# Reading an antibody interface with a MoaD/ThiS family protein

The target is a MoaD/ThiS family protein from Methanohalophilus: MAAKKVRLFANVREKAGTSEIEVNGDTVSEILDEIIAKYPNLEELIFEDGKKLRGYINILINGENIQHIEGTDSTITEKDEVAIFPPVSGG

The starting antibody Fv, numbered sequentially along each chain: VH: QVQLVQSGAEVKKPGASVKVSCKAFGYDFTSYSMHWVRQAPGQGLEWVGWINPRRDIIRYAQKFQGRVTMTRDTSISTAYMELSRLRSDDTAVYYCARTNMDLPGALESWGQGTMVTVSS VL: DIQMTQSPSSVSASVGDRVTIACQASQYIGYNLNWYQQRPGKAPQLLIYAANYLGSGVPSRFSGSGSGTDFTLTINSLQPEDFATYYCQQSLSLPLTFGGGTKLEIK

Co-folded model of the target and the binder:
């Protein structure tokens, strides 16, 4: 299981204090769990009650929204480029 | 730098099929999806469909369902769109286009377009 | 499908003018809205993504605003090269859908 690079944008970047992080995981669900473990303050930007993804969030694998693929079950390889945009416009 | 180069213009009769190619340069073709968008003369843009490399996920706009087939050949970094049972209102410029990793659903790279003319 | 409605369908303006173009989605799409510029005979080019972020190499005289259902593209000092047709596009759901376009003519 190799580390994946995740780029953070807008309010997610601001709350994390960095524009890029490395996390382990082979699915979107797994990398999100590790992101929250390392950066607990991101949980409210990514999830709503009960660990449900916030509506209109953009989590992208190579520029494609995971909601158009397999959602949080989507697989990620170490070659993939992952990006997270919050569901609200940030600046 | 990403570059998408499409096949040349086609003139077809109603009822025929056309297969448009889109050769990709400058990125890992096997990792990125390809979108197809068309534009009838003097008209706006219309999404035709996409093909995603993950588990061969393919989606077509409803109006093309049953008439369009999207494929790719990774050995030559080329995507294809085939449209069958052509009719005159299929006359359009057909574009291939690709998103970038940091652009939510935005089509950043476009091919030059392939004019398909359907006339008797 | 999500319908995108643009207005106006065309506008004439002078160099130096401020021009605004509106786009409305048939349902809430958050910030999942992109803008494209298309010059005659050319492929569209990305201008604005995620409602208000400039695409690569796009001049700062362009700006985007709005969220939810109502969005605006603004050009804050029209230049001769801005003569083109502008399209909005929602990215929330498939099929991706575009507005009908706004043709900007320089008078």
């Amino acid at each position: 299981m190799a580390a994946k690079k995740v780029r953070l944008f807008a309010n997610v970047r601001e709350k994390a204090g960095t524009s890029e992080i490395e996390v382990n995981g082979d699915t979107v669900s797994e990398i999100l769990d590790e992101i929250i473990a390392k950066y607990p303050n991101l949980e409210e930007l990514i999830f709503e009650d009960g660990k449900k993804l916030r509506g209109y969030i953009n989590i992208l694998i190579n520029g494609e929204n995971i909601q158009h693929i397999e959602g949080t079950d989507s697989t990620i390889t170490e070659k993939d480029e992952v990006a997270i945009f919050p569901p609200v416009s940030g600046g | 730098q990403v570059q998408l180069v499409q096949s040349g213009a086609e003139v077809k009769k109603p009822g025929a099929s056309v297969k448009v190619s889109c050769k990709a340069f400058g990125y890992d073709f096997t990792s990125y999806s390809m979108h197809w968008v068309r534009q009838a003369p003097g008209q706006g843009l219309e999404w035709v469909g996409w093909i995603n490399p993950r588990r061969d996920i393919i989606r077509y706009a409803q109006k093309f369902q049953g008439r369009v087939t999207m494929t790719r050949d990774t050995s030559i970094s080329t995507a294809y769109m085939e449209l069958s049972r052509l009719r005159s209102d299929d006359t359009a410029v057909y574009y291939c286009a690709r998103t970038n990793m940091d652009l939510p659903g935005a089509l950043e790279s476009w091919g030059q377009g392939t004019m398909v003319t359907v006339s008797s | 499908d999500i319908q995108m409605t643009q207005s106006p369908s065309s506008v004439s303006a002078s160099v130096g003018d401020r021009v605004t173009i509106a786009c409305q989605a048939s349902q809430y799409i958050g910030y999942n809205l992109n803008w494209y510029q298309q010059r005659p005979g050319k492929a569209p080019q990305l201008l604005i993504y995620a409602a208000n972020y400039l695409g690569s190499g796009v001049p700062s005289r362009f700006s985007g605003s709005g969220s939810g259902t109502d969005f605006t593209l603004t050009i804050n000092s029209l230049q001769p090269e801005d003569f083109a047709t502008y399209y909005c596009q929602q990215s929330l759901s498939l099929p991706l859908t575009f507005g009908g376009g706004t043709k900007l003519e320089i008078k």

All structures and effects on binding here come from computation, not experiment.

## Heavy M101L and light L94P

Heavy Met101 rests against target Arg7, Asn62 and Glu81, and light Leu94 against target His68. What happens with leucine and proline in their places?

Prediction: The variant scores far below the start. No reliable bound structure emerges, so contacts cannot explain why. Proline may distort the light-chain loop, but the two effects cannot be separated here.

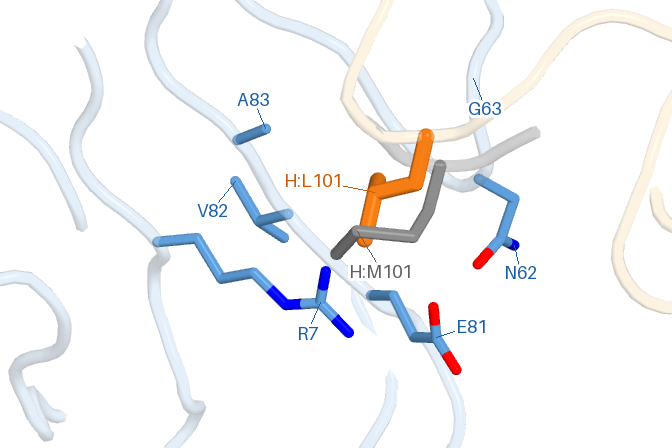
Heavy M101L, old side chain gray and new orange, with target residues including Arg7, Asn62 and Glu81 in blue. Each close-up shows one of several predicted models, with close polar atoms joined by dashes; the discussion ignores those that don't recur across predictions.

## Heavy S31H and D102M

The backbone of heavy Ser31 hydrogen-bonds to target Asn62. Heavy Asp102 forms a salt bridge with target Arg7 and touches Phe9. How do histidine and methionine compare?

Prediction: The pair is predicted to be tolerated, and the start remains the working design. His31 keeps the backbone bond and reaches target Lys79, while Met102 retains only the Phe9 contact. New packing may offset the lost salt bridge.

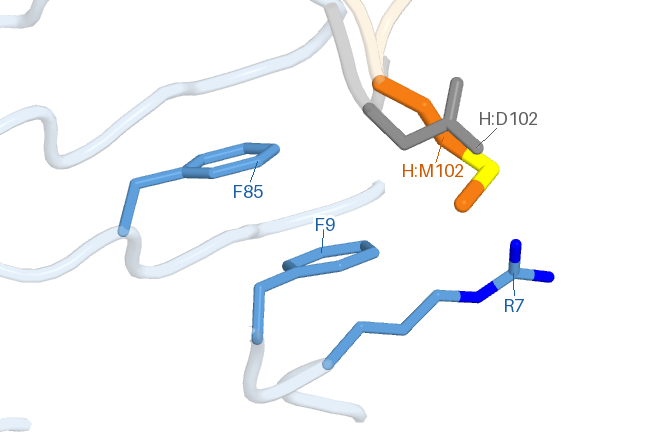
Heavy D102M beside target Arg7, Phe9 and Phe85.

## Heavy S33N and light Y28W

Heavy Ser33 hydrogen-bonds to target Glu64, and light Tyr28 lies against target Tyr56. What does enlarging both side chains do?

Prediction: Predicted affinity falls sharply, and the antibody cannot be placed with confidence. Either larger residue might crowd its site, though no contacts are available to show this.

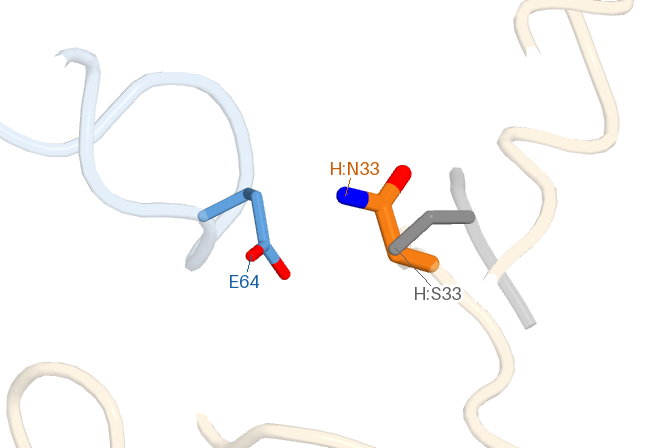
Heavy S33N beside target Glu64.

## Heavy D102I and light Y53T

Heavy Asp102 meets target Arg7 and Phe9, while light Tyr53 hydrogen-bonds to the backbone of target Gly90. How do isoleucine and threonine fare?

Prediction: This variant ranks lower. Ile102 touches Phe9 without the salt bridge, and Thr53 makes no lasting contact. Since the methionine variant tolerates losing that bridge, the cost may lie in isoleucine's branched shape or the missing tyrosine.

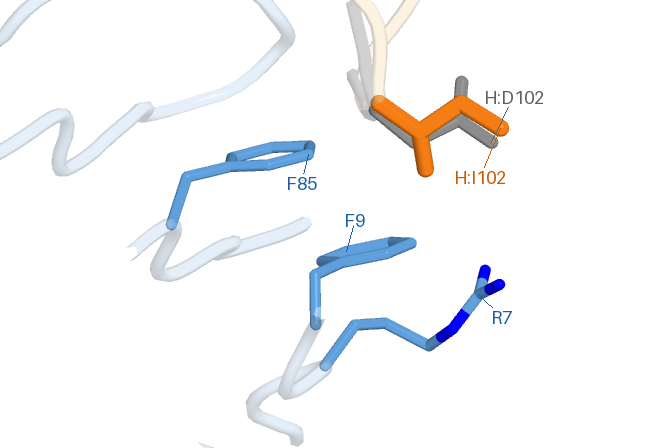
Heavy D102I beside target Arg7, Phe9 and Phe85.

## Light G30Y and S93Y

Light Gly30 only grazes target Tyr56, as light Ser93 does target His68. What follows from a tyrosine at each position?

Prediction: Predicted affinity rises, and both substitutions enter the working design. Tyr30 lies against target Gly55 and Tyr56, and Tyr93 against target Gln67. Elsewhere, heavy Arg55 gains a salt bridge to target Asp80, while heavy Asp28 loses one to target Lys79. The rings plausibly cover surface the small residues leave exposed, though their separate shares are unknown.

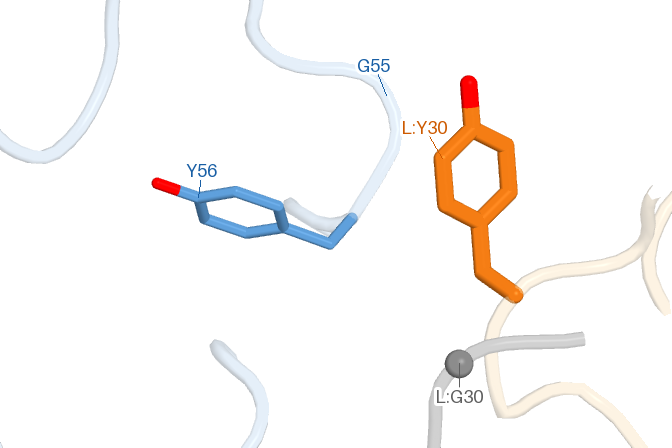
Light G30Y beside target Gly55 and Tyr56.

## Heavy R59K and light S91G

Heavy Arg59 hydrogen-bonds to the backbone of target Ile69, and light Ser91 uses its own backbone to bond with target His68. What changes with lysine and glycine?

Prediction: The ranking holds about level, and neither is kept. Lys59 loses its hold, Gly91 preserves the bond, which needs no side chain, and light Ala50 gains contact with target Phe85. The arginine's bond appears dispensable.

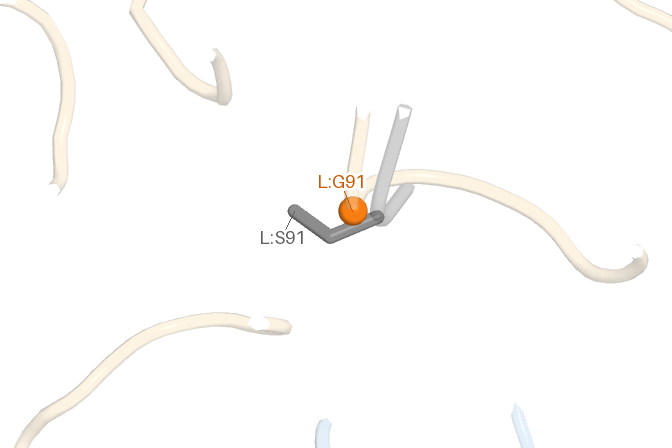
Light S91G, with no target residue near enough to draw.

## Heavy T99Y and light Y30R

Heavy Thr99 sits at the fringe of target Asn62, Gly63 and Glu64, while light Tyr30 covers target Gly55 and Tyr56. What if the first gains a ring and the second trades its ring for a charge?

Prediction: Predicted affinity decreases. Tyr99 presses against Gly63 and Glu64, and Arg30 hydrogen-bonds to the Gly55 backbone but leaves Tyr56. Lost aromatic packing or crowding at heavy 99 could be responsible.

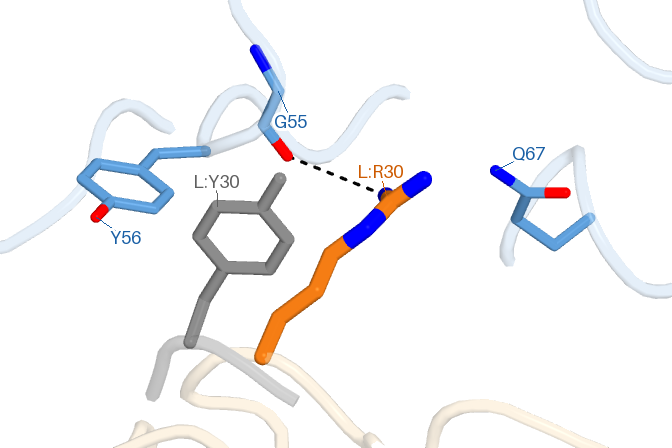
Light Y30R beside target Gly55, Tyr56 and Gln67.

## Light Y30L and Y93N

Light Tyr30 contacts target Gly55 and Tyr56, and light Tyr93 contacts target Gln67. Where does a variant with leucine and asparagine rank?

Prediction: It ranks far lower, with no dependable bound arrangement to inspect. Removing both rings may sacrifice too much contact surface.

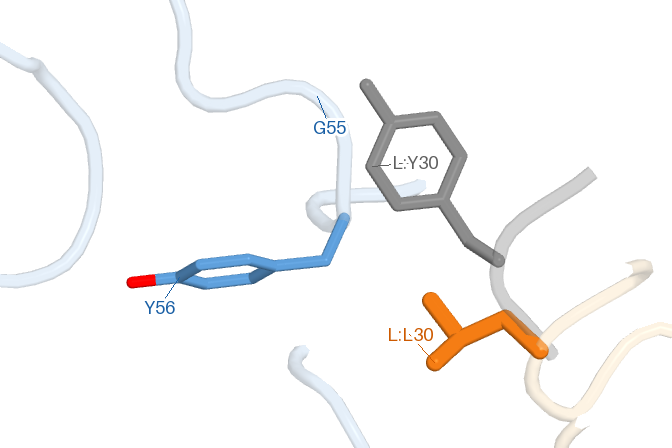
Light Y30L beside target Gly55 and Tyr56.

## Heavy R54H and light Y30I

Heavy Arg54 touches target Lys79 and forms a salt bridge with Asp80. Light Tyr30 sits on target Gly55 and Tyr56. What do histidine and isoleucine bring?

Prediction: The variant scores below the working design. His54 hydrogen-bonds to target Thr77 instead, and Ile30 keeps only Tyr56. Histidine, shorter and mostly neutral, probably suits the acidic Asp80 less well, although reduced light-chain packing may also matter.

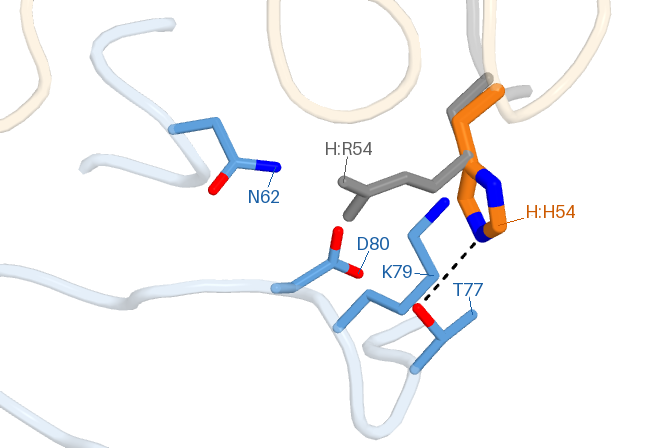
Heavy R54H beside target Asn62, Thr77, Lys79 and Asp80.

## Heavy S31L and M101L

In the working design, heavy Ser31 just brushes target Asn62, and heavy Met101 leans on target Glu81. What is the effect of two leucines?

Prediction: The pair is predicted to be advantageous and is carried forward. Leu31 makes a backbone hydrogen bond to Asn62 and touches target Lys79, while Leu101 meets target Arg7 and Glu81. Leucine may suit the hydrocarbon stems of these charged residues. In hindsight, light L94P looks the likelier cause of the first variant's decline.

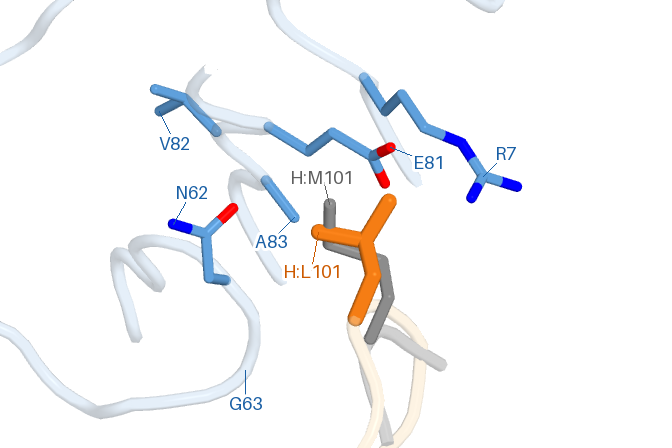
Heavy M101L beside target Arg7, Asn62, Glu81 and Ala83.

## Heavy Y32F and light Y31R

Heavy Tyr32 touches target Asn62. Light Tyr31 nestles among target Tyr56, Asn58, Pro86, Pro87 and Val88, hydrogen-bonding to Asn58 and the backbones of Tyr56 and Pro86. How do phenylalanine and arginine perform?

Prediction: Predicted affinity falls. Phe32 keeps its contact, but Arg31 retains only packing against Tyr56. That suggests the light substitution is the costlier, since a flexible, charged chain poorly mimics a ring lying against prolines.

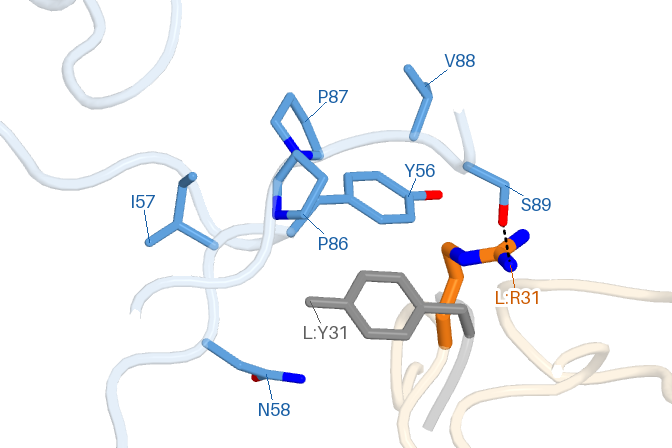
Light Y31R beside target Tyr56, Asn58, Pro86, Pro87 and Val88.

## Light Y31W and L94D

Light Tyr31 bridges the target segments around Asn58 and Pro86, and light Leu94 rests on target His68. What about tryptophan and aspartate?

Prediction: Together they are predicted to be severely damaging. Trp31 touches Asn58, Pro86 and Pro87 without any of tyrosine's hydrogen bonds, and Asp94 stays against His68. A ring alone may be insufficient at light 31, and partly burying aspartate's charge could add a penalty.

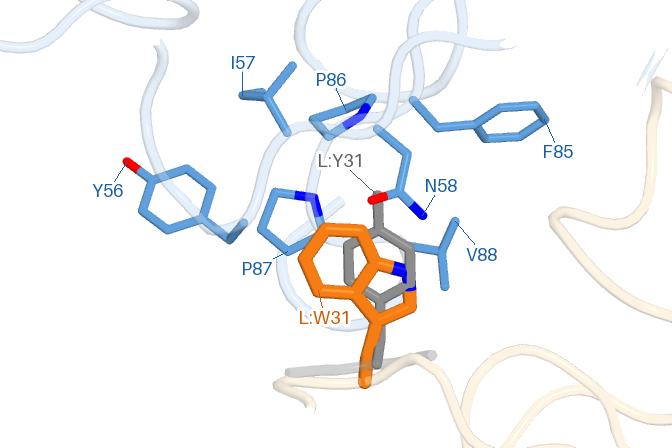
Light Y31W beside target Asn58, Pro86 and Pro87.

## Heavy W50T and R54L

Heavy Trp50 lies against target His68. Heavy Arg54 touches target Ile69, bonds to the Thr75 backbone and pairs with Asp80. What results from threonine and leucine?

Prediction: Predicted affinity decreases steeply. Thr50 has no consistent partner, and Leu54 scarcely reaches Asp80. The loss of aromatic packing, of arginine's polar bonds, or of both is the likely cause.

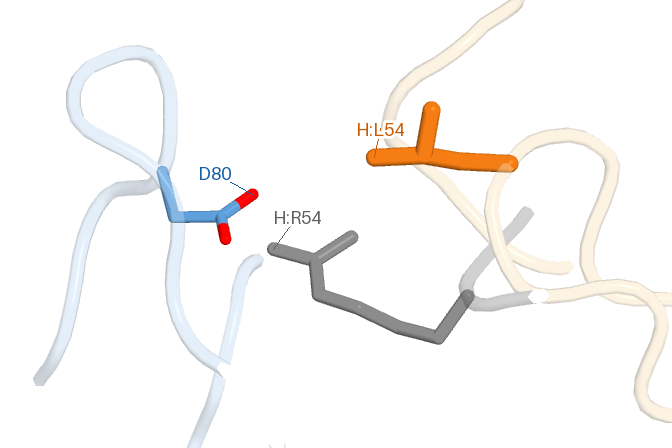
Heavy R54L beside target Asp80, with the old binder superimposed on the new pose.

## Heavy R55H and L103S

Heavy Arg55 now forms a salt bridge with target Glu70, while heavy Leu103 skims target Leu60 and Gly63. How does the design respond to histidine and serine?

Prediction: The variant ranks higher and becomes the working design. His55 settles against target Ile61 and Ile69 and hydrogen-bonds to the Thr75 backbone. Ser103 makes no stable contact, and heavy Tyr32 regains a bond to target Glu81. A compact ring among isoleucines may be worth more than the salt bridge, though serine could contribute through loop shape.

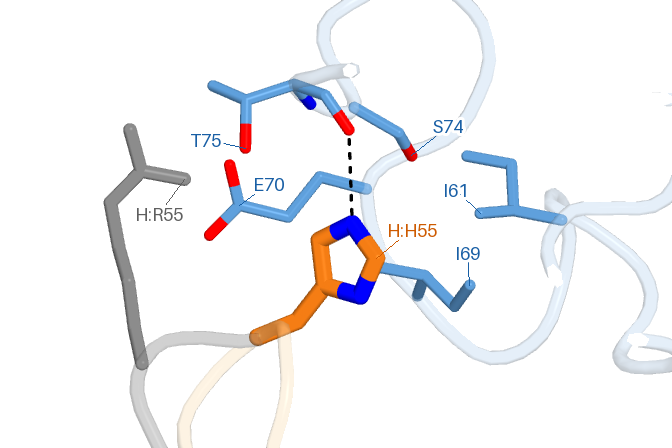
Heavy R55H beside target Ile61, Ile69, Glu70 and Thr75.

## Light G55Q and Y93S

Light Gly55 has no regular target partner, and light Tyr93 now only grazes target His68. What do glutamine and serine do here?

Prediction: Predicted affinity is essentially unchanged, and the working design stands. Neither residue gains a contact. Tyr93 thus seems dispensable at this stage, pointing to light Tyr30 as the more useful of the added tyrosines.

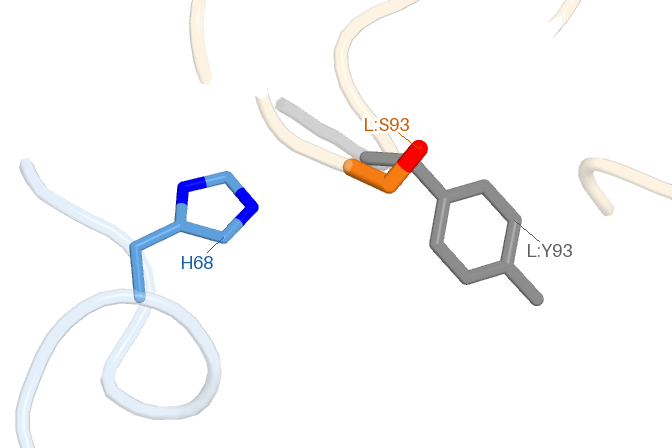
Light Y93S beside target His68.

## Heavy T99D and G105S

Heavy Thr99 hydrogen-bonds to target Glu64 and the Gly63 backbone, while heavy Gly105 lightly touches target Leu60 and Gly63. Where do aspartate and serine leave the design?

Prediction: The variant scores far below the working design and yields no trustworthy complex. Aspartate might repel Glu64, or serine might disturb a turn that needs glycine, but neither idea can be checked against contacts.

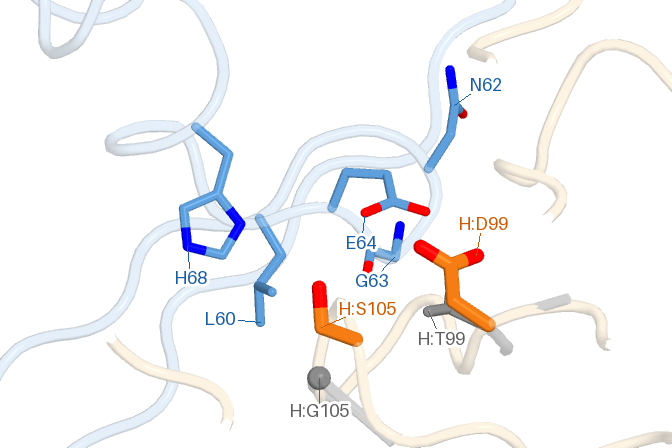
Heavy T99D and G105S, superimposed on the earlier design's pose, beside target Leu60, Gly63 and Glu64.

## Heavy L31S and light N32S

Heavy Leu31 touches target Lys79 and bonds through its backbone to Asn62. Light Asn32 hydrogen-bonds to target Asn58. What happens when both become serine?

Prediction: Predicted affinity falls a long way. Ser31 keeps the backbone bond but loses Lys79, and Ser32 hardly reaches Asn58. Heavy His55 also loses its contacts with target Ile61 and Thr75. Earlier working designs accommodate heavy Ser31, so the missing Asn58 bond probably contributes.

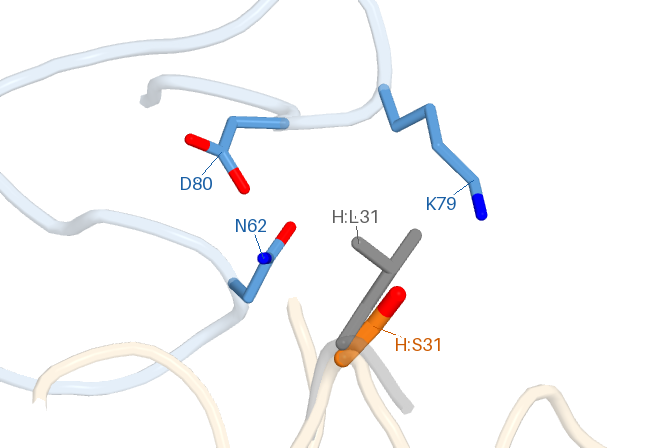
Heavy L31S beside target Asn62, Lys79 and Asp80.

## Heavy I57K and L101V

Heavy Ile57 rests on target Ile69, and heavy Leu101 on target Arg7, Glu81 and Ala83. How do lysine and valine compare?

Prediction: The variant ranks about the same and is not adopted. Lys57 keeps the Ile69 contact, bonds to its backbone and forms a salt bridge with target Glu70, while Val101 loses Ala83. The effects may cancel, or the new polar bonds may barely repay the cost of shedding water.

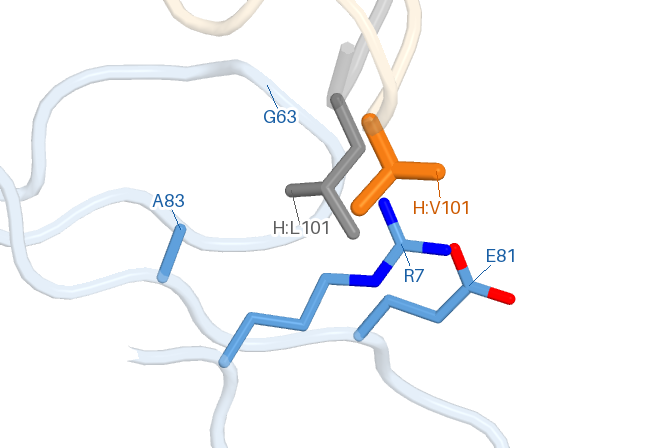
Heavy L101V beside target Arg7, Glu81 and Ala83.

## What the target asks of a binder

The best design combines heavy S31L, R55H, M101L and L103S with light G30Y and S93Y. It scores far above the start, with a confidently modelled interface.

Its sequence: VH: QVQLVQSGAEVKKPGASVKVSCKAFGYDFTLYSMHWVRQAPGQGLEWVGWINPRHDIIRYAQKFQGRVTMTRDTSISTAYMELSRLRSDDTAVYYCARTNLDSPGALESWGQGTMVTVSS VL: DIQMTQSPSSVSASVGDRVTIACQASQYIYYNLNWYQQRPGKAPQLLIYAANYLGSGVPSRFSGSGSGTDFTLTINSLQPEDFATYYCQQSLYLPLTFGGGTKLEIK

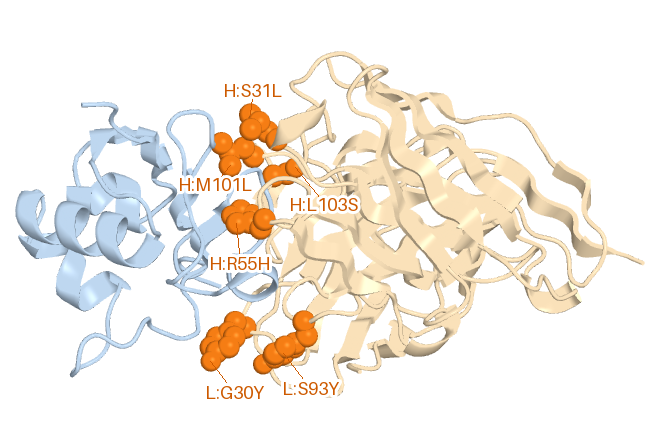
The final complex, target pale blue and binder pale orange, with side chains that differ from the start as orange spheres.

Because the substitutions come in pairs, preferences at single positions are inferences. On the light chain, the predictions favor tyrosine at 30 against target Gly55 and Tyr56, tyrosine at 31 for packing and hydrogen bonds around target Asn58 and Pro86, and asparagine at 32 to reach Asn58.

On the heavy chain, they favor leucines at 31 and 101 along target Lys79, Arg7 and Glu81, tryptophan at 50 by target His68, arginine at 54 for target Asp80, and histidine at 55 against target Ile61 and Ile69. Small, neutral threonine suits heavy 99, beside target Gly63 and Glu64. Heavy Pro104, never varied, covers target Phe9, Leu60 and Phe85.

The predictions disfavor variants that replace light Tyr30 or Tyr31, shorten heavy Trp50, heavy Arg54 or light Asn32, enlarge heavy Ser33, put bulk or negative charge at heavy 99, or place proline or aspartate at light 94. Overall, they favor adding close packing while preserving the polar bonds to target Asn58, Glu64 and Asp80.